Target, a polyketide cyclase / dehydrase and lipid transport protein from Actinomycetes: MSTISESVNVTVPIRAAYDQWTRFETFPQFMKDVEEIRRLADGTLRWTVRIAGVTREFTARITELLPDGRVAWTSLDGPTHAGVVTFRRLDETTTRVTVQLEIDPAGFAGRTGDGPGPLGRRVKGDLQRFKRFIESRYAAGRG

Starting antibody Fv: VH: EVQLVESGGGLVQPGGSLRLSCAASGYTFSYLKINWVRQAPGKGLEWMGWIFAYNSKAIYADSVKGRFTFSLDTSKSTAYLQMNSLRAEDTAVYYCARDGLYYYLDYWGQGTLVTVSS VL: DIQMTQSPSSLSASVGDRVTITCKASQNIFSFLAWYQQKPGKAPKALIYSASRLQSGVPYRFSGSGSGTDFTLTISSLQPEDFATYYCQQYFITPYTFGQGTKVEIK

This is the structural model for those sequences.
């Protein structure tokens, strides 16, 4: 089991940062290893992830949607995967986003000799992609 | 300010084709989705789908899948709705609407009327 | 598909009345619910998003509440410009769906 905690500061209001993380179907746009997330009719999420050429699917439940505060989920099947995203207002236009993941890396390291890179570095890269995405999107949508 | 302007509506015979345009201004087109919504005379609103310029992905409602195609010209900040094999039940006012920063339809065009009759 | 059912289908009210419109989803949509106002011959206009947040420029007499499956739009003191048809809409799962509308008419 690996516990990862990474943060990024984004130049968008806290509401914009929070709302983006409630749209799980958009995660593939900034999370490199996530191919697809579908919202199912019962409100659960079907994740498809691809790491080191291995595709895995699992169902997750949204455990918390606290406006402007927290977004959380946990897997119901497949590899252990749980996440909590928290938001802190730094000022009117800047938000600190912290992602905490609990992942069983054995479920994702399927190939001998080529194990995944450090999971913390992968999450940090995802957060930098998130930063670019949300800052560009926020600037584009102000009108 | 943010504006969406539909055009291209008119009278068309059953089985015909028509292309609608949605010209967007007042924001950067490539980071937000354009949704298409129609309203038959005297009826409620029906969501038809969206297209996202960021990755060119489109999602269609079942009622129009296969007959209608969304496309974009990002250099003109314009979305298109190609309608083929039109039927009388496609008679409606067609709106484009963007899903803004918070994913609801925050700005709408004025609509363009499509009438399908013989 | 998620069915959105509004009540009532129509109502008559006087200026100054408190008006309440309800919207019920056929399954949990959390707070992914918007309200729109449409006047005759005009495009819909957004009023409320995320069940309870006001669109910029919308008067404070409009408010929204609810989560899960049961949602309410309230107009605290009806004004002449509020006579319109109101639609709820879920944006949780595609296809996005609207309620059938509630027509608010002058008495």
């Amino acid at each position: 089991m690996s516990t990862i905690s990474e943060s990024v500061n984004v130049t968008v209001p806290i509401r914009a940062a929070y709302d983006q993380w409630t749209r799980f179907e958009t995660f593939p746009q900034f999370m490199k290893d996530v191919e697809e997330i579908r919202r199912l009719a019962d409100g659960t999420l079907r994740w498809t992830v691809r790491i080191a050429g291995v595709t895995r699917e699992f169902t997750a439940r949204i455990t918390e949607l606290l406006p402007d505060g927290r977004v959380a989920w946990t897997s119901l099947d497949g590899p252990t995967h749980a996440g909590v995203v928290t938001f802190r207002r730094l000022d009117e236009t800047t938000t600190r986003v912290t992602v905490q993941l609990e992942i069983d890396p054995a479920g994702f390291a399927g190939r001998t000799g080529d194990g995944p890179g450090p999971l913390g570095r992968r999450v940090k890269g995802d957060l930098q992609r998130f930063k670019r995405f949300i800052e560009s999107r926020y600037a584009a949508g102000r009108g | 300010e943010v504006q969406l302007v539909e055009s291209g509506g008119g009278l068309v015979q059953p089985g015909g084709s028509l292309r609608l345009s949605c010209a967007a201004s007042g924001y950067t087109f490539s980071y937000l989705k354009i949704n298409w919504v129609r309203q038959a005379p005297g009826k409620g609103l029906e969501w038809m789908g969206w297209i996202f310029a960021y990755n060119s992905k489109a999602i269609y409602a079942d009622s129009v899948k296969g007959r209608f195609t969304f496309s974009l010209d990002t250099s003109k900040s314009t979305a298109y709705l190609q309608m083929n094999s039109l039927r009388a039940e496609d008679t409606a006012v067609y709106y484009c609407a963007r899903d803004g920063l918070y994913y609801y339809l925050d700005y709408w065009g004025q609509g363009t009327l499509v009438t399908v009759s013989s | 598909d998620i069915q959105m059912t509004q009540s009532p289908s129509s109502l008559s009210a006087s200026v100054g009345d408190r008006v309440t419109i309800t919207c019920k989803a056929s399954q949990n949509i959390f707070s992914f619910l918007a309200w729109y106002q449409q006047k005759p011959g005009k495009a819909p206009k957004a009023l409320i998003y995320s069940a309870s947040r006001l669109q910029s420029g919308v008067p404070y007499r409009f408010s929204g509440s609810g989560s899960g499956t049961d949602f309410t739009l309230t107009i605290s003191s009806l004004q002449p410009e509020d006579f319109a048809t109101y639609y709820c809409q879920q944006y949780f799962i595609t296809p996005y769906t609207f309620g059938q509308g509630t027509k608010v008419e002058i008495k």

The site spanned a mostly helical stretch of the target from Arg15 to Gln29, its C-terminal helix around Arg137, and strand residues Arg39, Ile62 and Leu65. VH covered the C-terminal helix, VL reached the strands, and both met the stretch around Arg15 and Arg23. Numbering is sequential along each chain, and binder residues are marked VH or VL. All structures were predicted, and every effect came from comparing modelled interfaces rather than from measurement.

My reading of the prediction was that VH L101I strengthened binding. In CDR-H3, leucine had packed against target Arg137, Tyr138 and Gly141, and isoleucine traded Arg137 for Arg142. Its earlier branch point may have fitted the end of the helix better. This variant became the current lead.

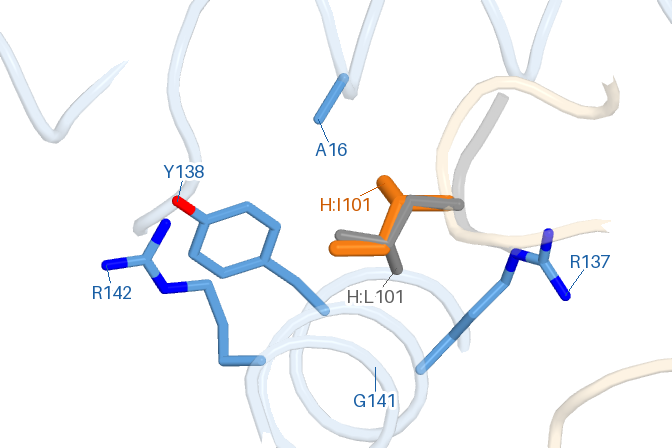
VH L101I near target Arg137, Tyr138, Gly141 and Arg142, with the old side chain gray, the new one orange and target residues blue. Dashes in these pictures mark polar contacts in a single prediction; some don't hold up in repeat predictions, and the text doesn't count them.

The computed verdict on VH Y102L was a far worse binder. This CDR-H3 tyrosine had rested on target Arg15, Ala16 and Asp19. With leucine the complex could not be modelled confidently, so no new contacts could be read. A purely nonpolar side chain may have been unwelcome between two charged residues.

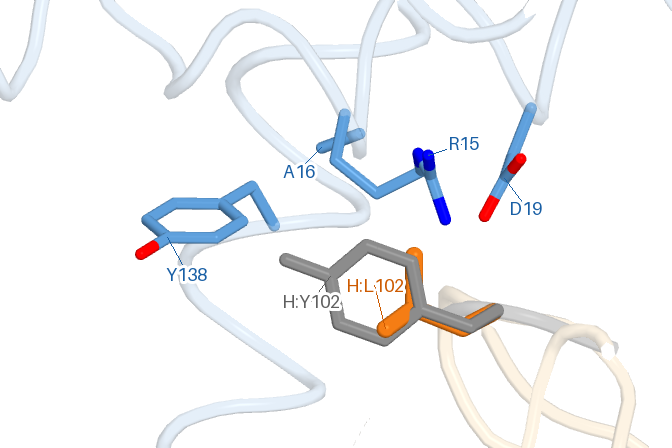
VH Y102L with target Arg15, Ala16 and Asp19.

Versus the current lead, VH F52R was predicted to bind better. The CDR-H2 phenylalanine had only grazed target Gln29, Phe133 and Arg137, and arginine just brushed Gln29. Elsewhere, VL Arg53 gained a salt bridge to target Asp19, while VH Tyr31 and Tyr54 lost packing on target Arg137 and Phe133, respectively. The local contacts did not explain the gain. The mutation was carried forward.

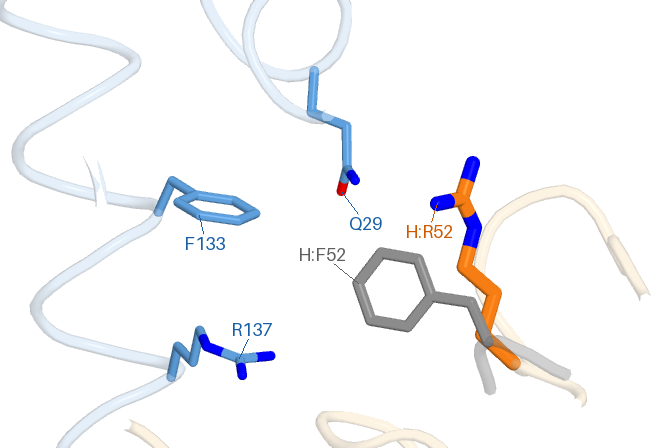
VH F52R with target Gln29, Phe133 and Arg137.

I took the model to mean that VL F32G weakened binding. The CDR-L1 ring had lain against target Thr22 and Leu65, whereas glycine made no lasting contact. Hydrogen bonds from VL Gln27 to target Ala41 and VL Phe92 to target Arg39 also disappeared, and one to target Arg137 shifted from VH Tyr31 to Ile101. The ring probably both covered a nonpolar patch and steadied the neighbouring loops.

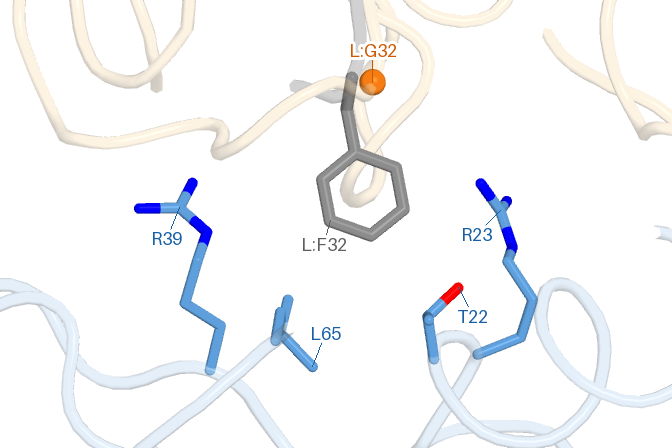
VL F32G with target Thr22, Arg23 and Leu65.

VH Y102H was modelled as probably a neutral change. Histidine kept the packing on target Arg15 and Ala16 and hydrogen-bonded to Asp19, while VL Tyr49 lost its hydrogen bond to target Arg15. A smaller polar ring seemed an adequate substitute, but the lead kept tyrosine.

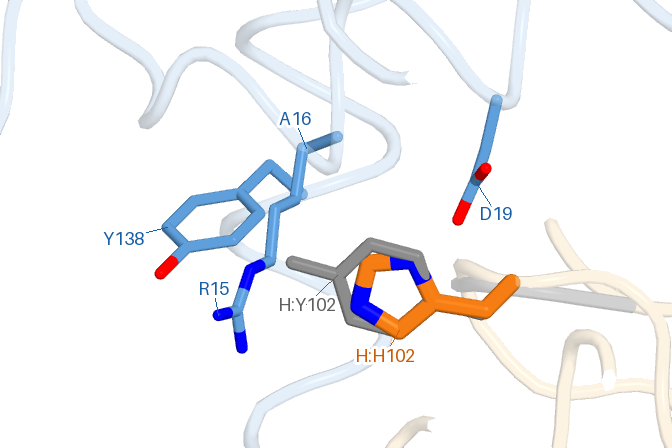
VH Y102H with target Arg15, Ala16 and Asp19.

Against the current lead, VL Q27F was expected to bind worse. The CDR-L1 glutamine had hydrogen-bonded to the backbone of target Ala41, and phenylalanine instead leaned on Asp42 and Gly43. Those residues offer little hydrophobic surface, which likely made the ring a poor exchange for the bond.

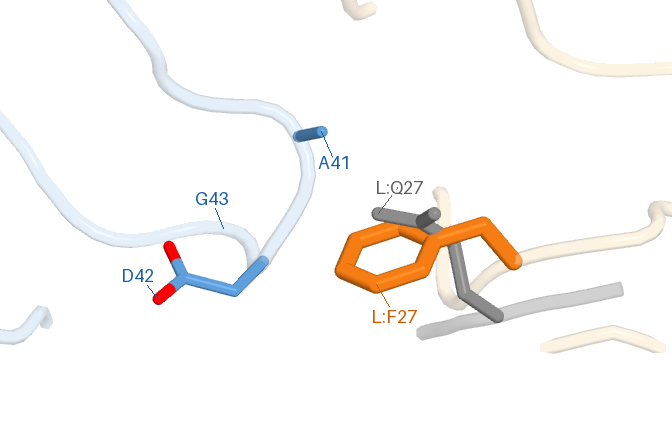
VL Q27F with target Ala41, Asp42 and Gly43.

My interpretation was that VH G26S left predicted binding about the same. The CDR-H1 glycine had skimmed target Gly143, and serine found no stable partner. VH Tyr31 regained packing on target Arg137 as VH Thr28 lost its backbone hydrogen bond to target Ala140, perhaps an even trade. Glycine stayed.

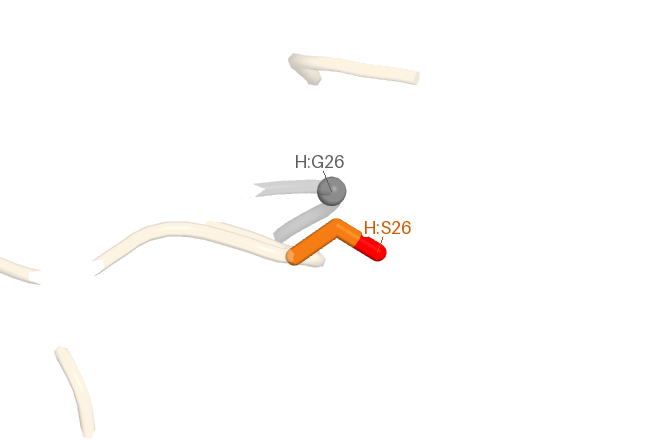
Close-up of VH G26S, with no target residue near enough to be drawn.

The computed call on VL Y91D was a better binder. In CDR-L3, aspartate preserved tyrosine's backbone hydrogen bond to target Arg23 and added a salt bridge to the same residue. VL Phe32 gained packing on target Arg23 and VH Ile101 on target Arg142, although VL Tyr96 lost its hydrogen bond to Arg23. Pairing the arginine's charge was the likeliest benefit, and this variant became the current lead.

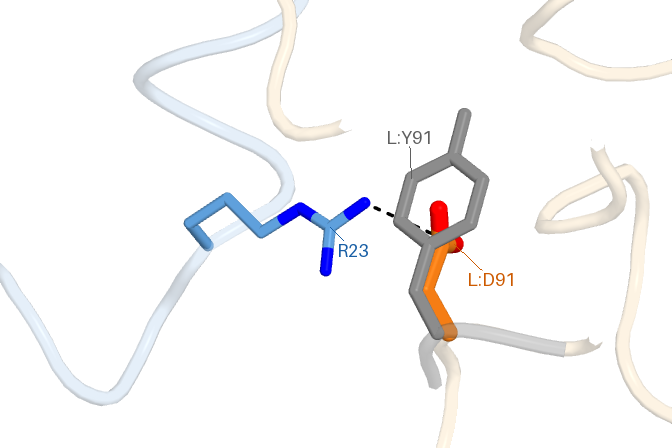
VL Y91D with target Arg23.

Relative to that lead, VL Y49E was predicted to bind worse. The framework tyrosine had been in only faint contact with target Arg15 and Asp19. Glutamate packed against Arg15 and formed a salt bridge with it, but also sat close to the negative Asp19. Repulsion, together with the cost of stripping water from a carboxylate, may have outweighed the new pair.

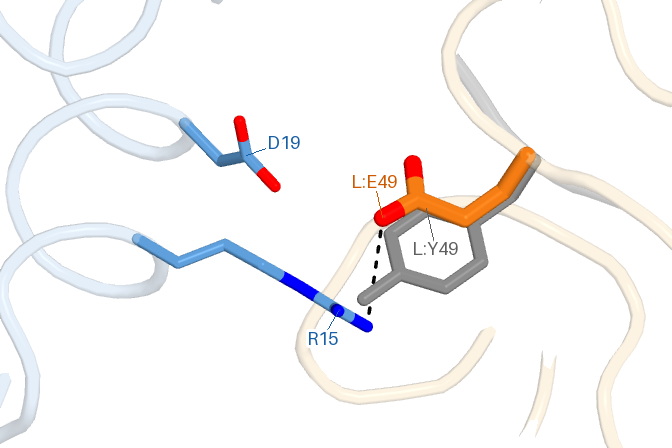
VL Y49E with target Arg15 and Asp19.

I read VH Y31L as making little difference to modelled binding. Leucine kept this CDR-H1 position's packing on target Ser136 and Ala140 but lost the backbone hydrogen bond to Arg137, while VH Arg98 gained packing on target Gly141. The aromatic ring appeared dispensable, though the mutation was not adopted.

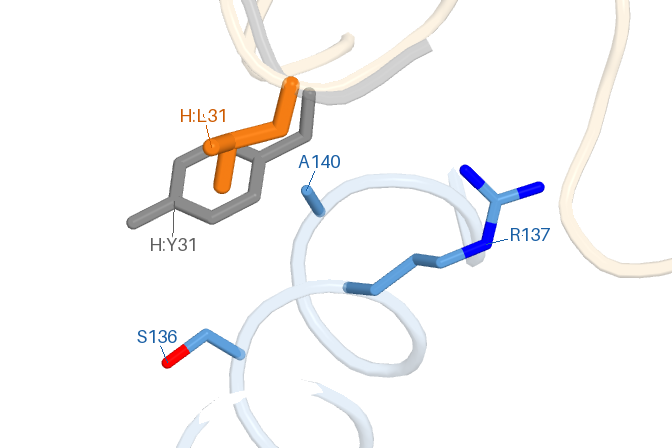
VH Y31L with target Ser136, Arg137 and Ala140.

VL F30Y came out of the prediction as probably neutral. Both rings packed from CDR-L1 onto target Ile62 and Leu65. The shared ring presumably did the work on this hydrophobic patch, since the hydroxyl added no contact. Phenylalanine was retained.

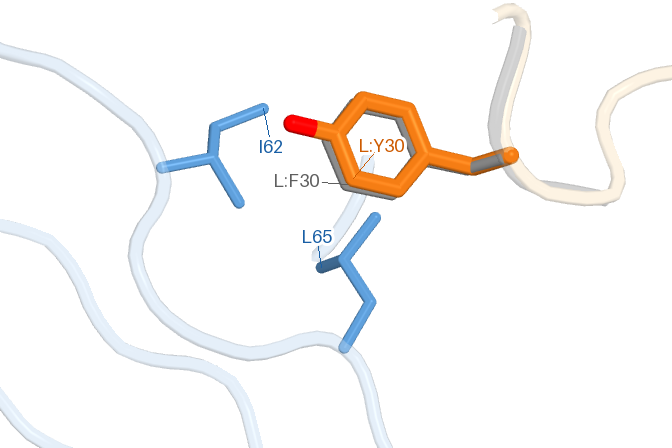
VL F30Y with target Ile62 and Leu65.

Versus the current lead, VH D99E was expected to bind about equally well. The CDR-H3 aspartate had been at the edge of contact with target Arg137, and glutamate held no consistent contact. The longer acid did not produce a salt bridge, and the lead stood.

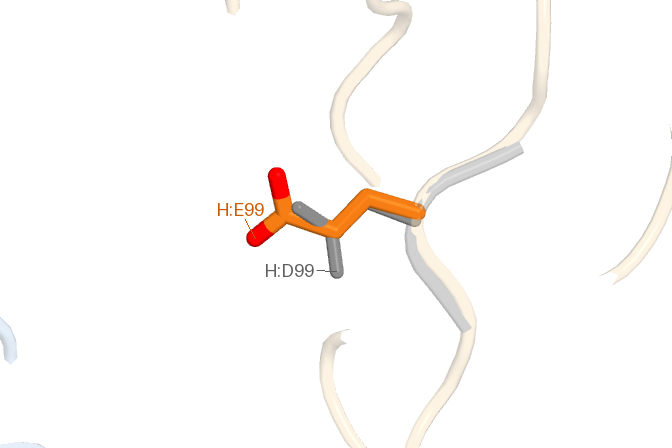
Close-up of VH D99E, with no target residue near enough to be drawn.

My take was that VL S50A left computed binding essentially unchanged. In CDR-L2, serine had grazed target Asp19, and alanine grazed Arg15 instead. VH Tyr103 lost a hydrogen bond to target Arg137 at no evident cost. Either small residue seemed acceptable, and serine stayed.

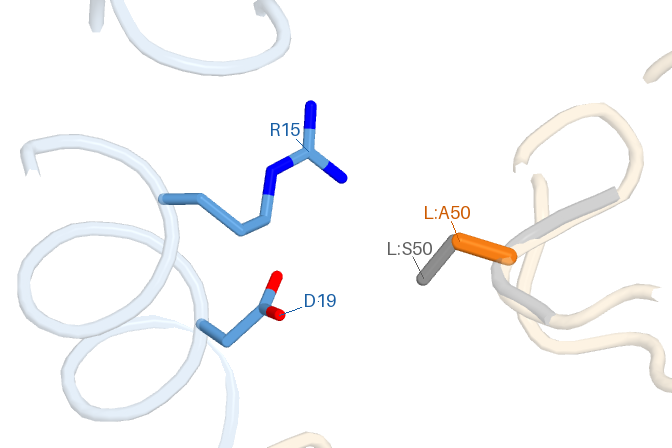
VL S50A with target Arg15 and Asp19.

The model marked VH Y102S as probably a neutral change. Serine gave up tyrosine's packing on target Arg15, Ala16 and Asp19 but hydrogen-bonded to Asp19, and VH Ile101 lost its packing on target Arg142. With tyrosine, histidine and serine tolerated and leucine not, polarity seemed to matter more here than size. The lead again kept tyrosine.

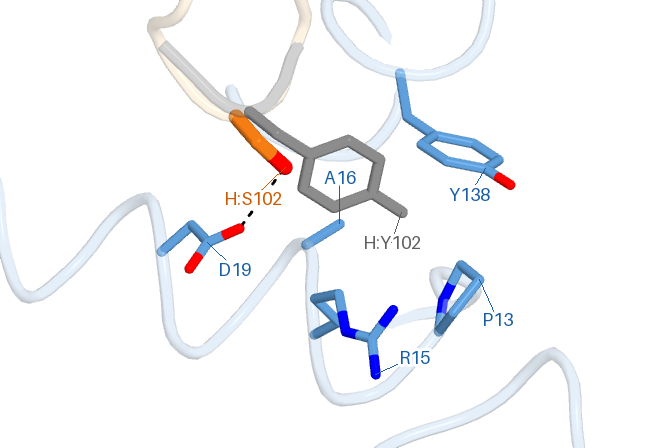
VH Y102S with target Arg15, Ala16 and Asp19.

Compared with the current lead, VH Y31P was predicted to bind about as well. Proline kept the backbone hydrogen bond to target Arg137 and the packing on Ala140 but lost Ser136, while VH Arg98 gained packing on target Gly141. Like leucine, it suggested that modest contact with Ala140 sufficed. It was not carried forward.

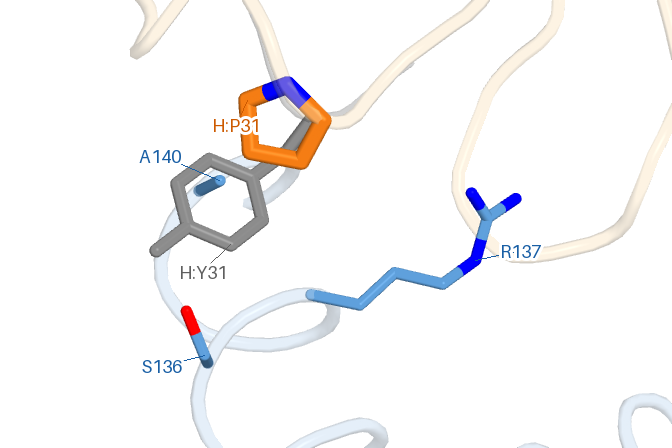
VH Y31P with target Ser136, Arg137 and Ala140.

The best design overall was VH L101I + VH F52R + VL Y91D, with a confidently modelled interface and far better predicted binding than the start.

Final Fv: VH: EVQLVESGGGLVQPGGSLRLSCAASGYTFSYLKINWVRQAPGKGLEWMGWIRAYNSKAIYADSVKGRFTFSLDTSKSTAYLQMNSLRAEDTAVYYCARDGIYYYLDYWGQGTLVTVSS VL: DIQMTQSPSSLSASVGDRVTITCKASQNIFSFLAWYQQKPGKAPKALIYSASRLQSGVPYRFSGSGSGTDFTLTISSLQPEDFATYYCQQDFITPYTFGQGTKVEIK

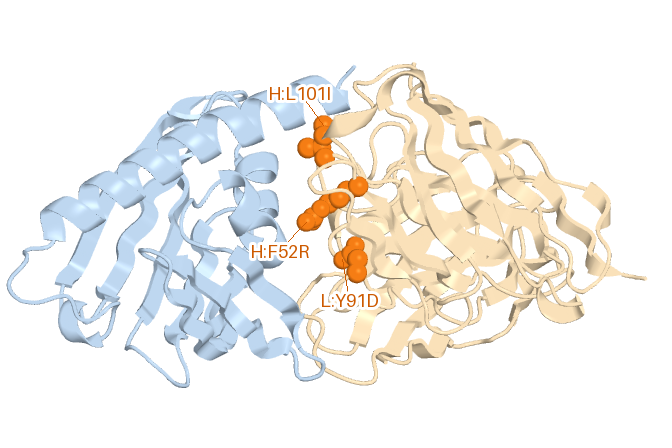
The final complex, with the target pale blue, the binder pale orange and the side chains that differ from the start as orange spheres.

The predictions favored an acid at VL 91 to pair with target Arg23, and isoleucine over leucine at VH 101 against target Tyr138, Gly141 and Arg142. They favored a polar side chain, large or small, at VH 102 beside target Asp19, and a hydrogen-bond donor at VL 27 for the backbone of target Ala41. Aromatic rings at VL 30 and 32 covered target Ile62, Leu65 and Thr22. Arginine was preferred at VH 52, for unclear reasons.

VH Tyr103 on target Gln20, Arg23 and Arg137, and VL Phe92 and Ile93 on target Arg39, also formed part of the interface but were never varied. VH 26, 31 and 99 and VL 50 tolerated the substitutions tried. The models argued against leucine at VH 102, glycine at VL 32, phenylalanine at VL 27, and glutamate at VL 49, where reaching target Arg15 also brought the charge close to Asp19.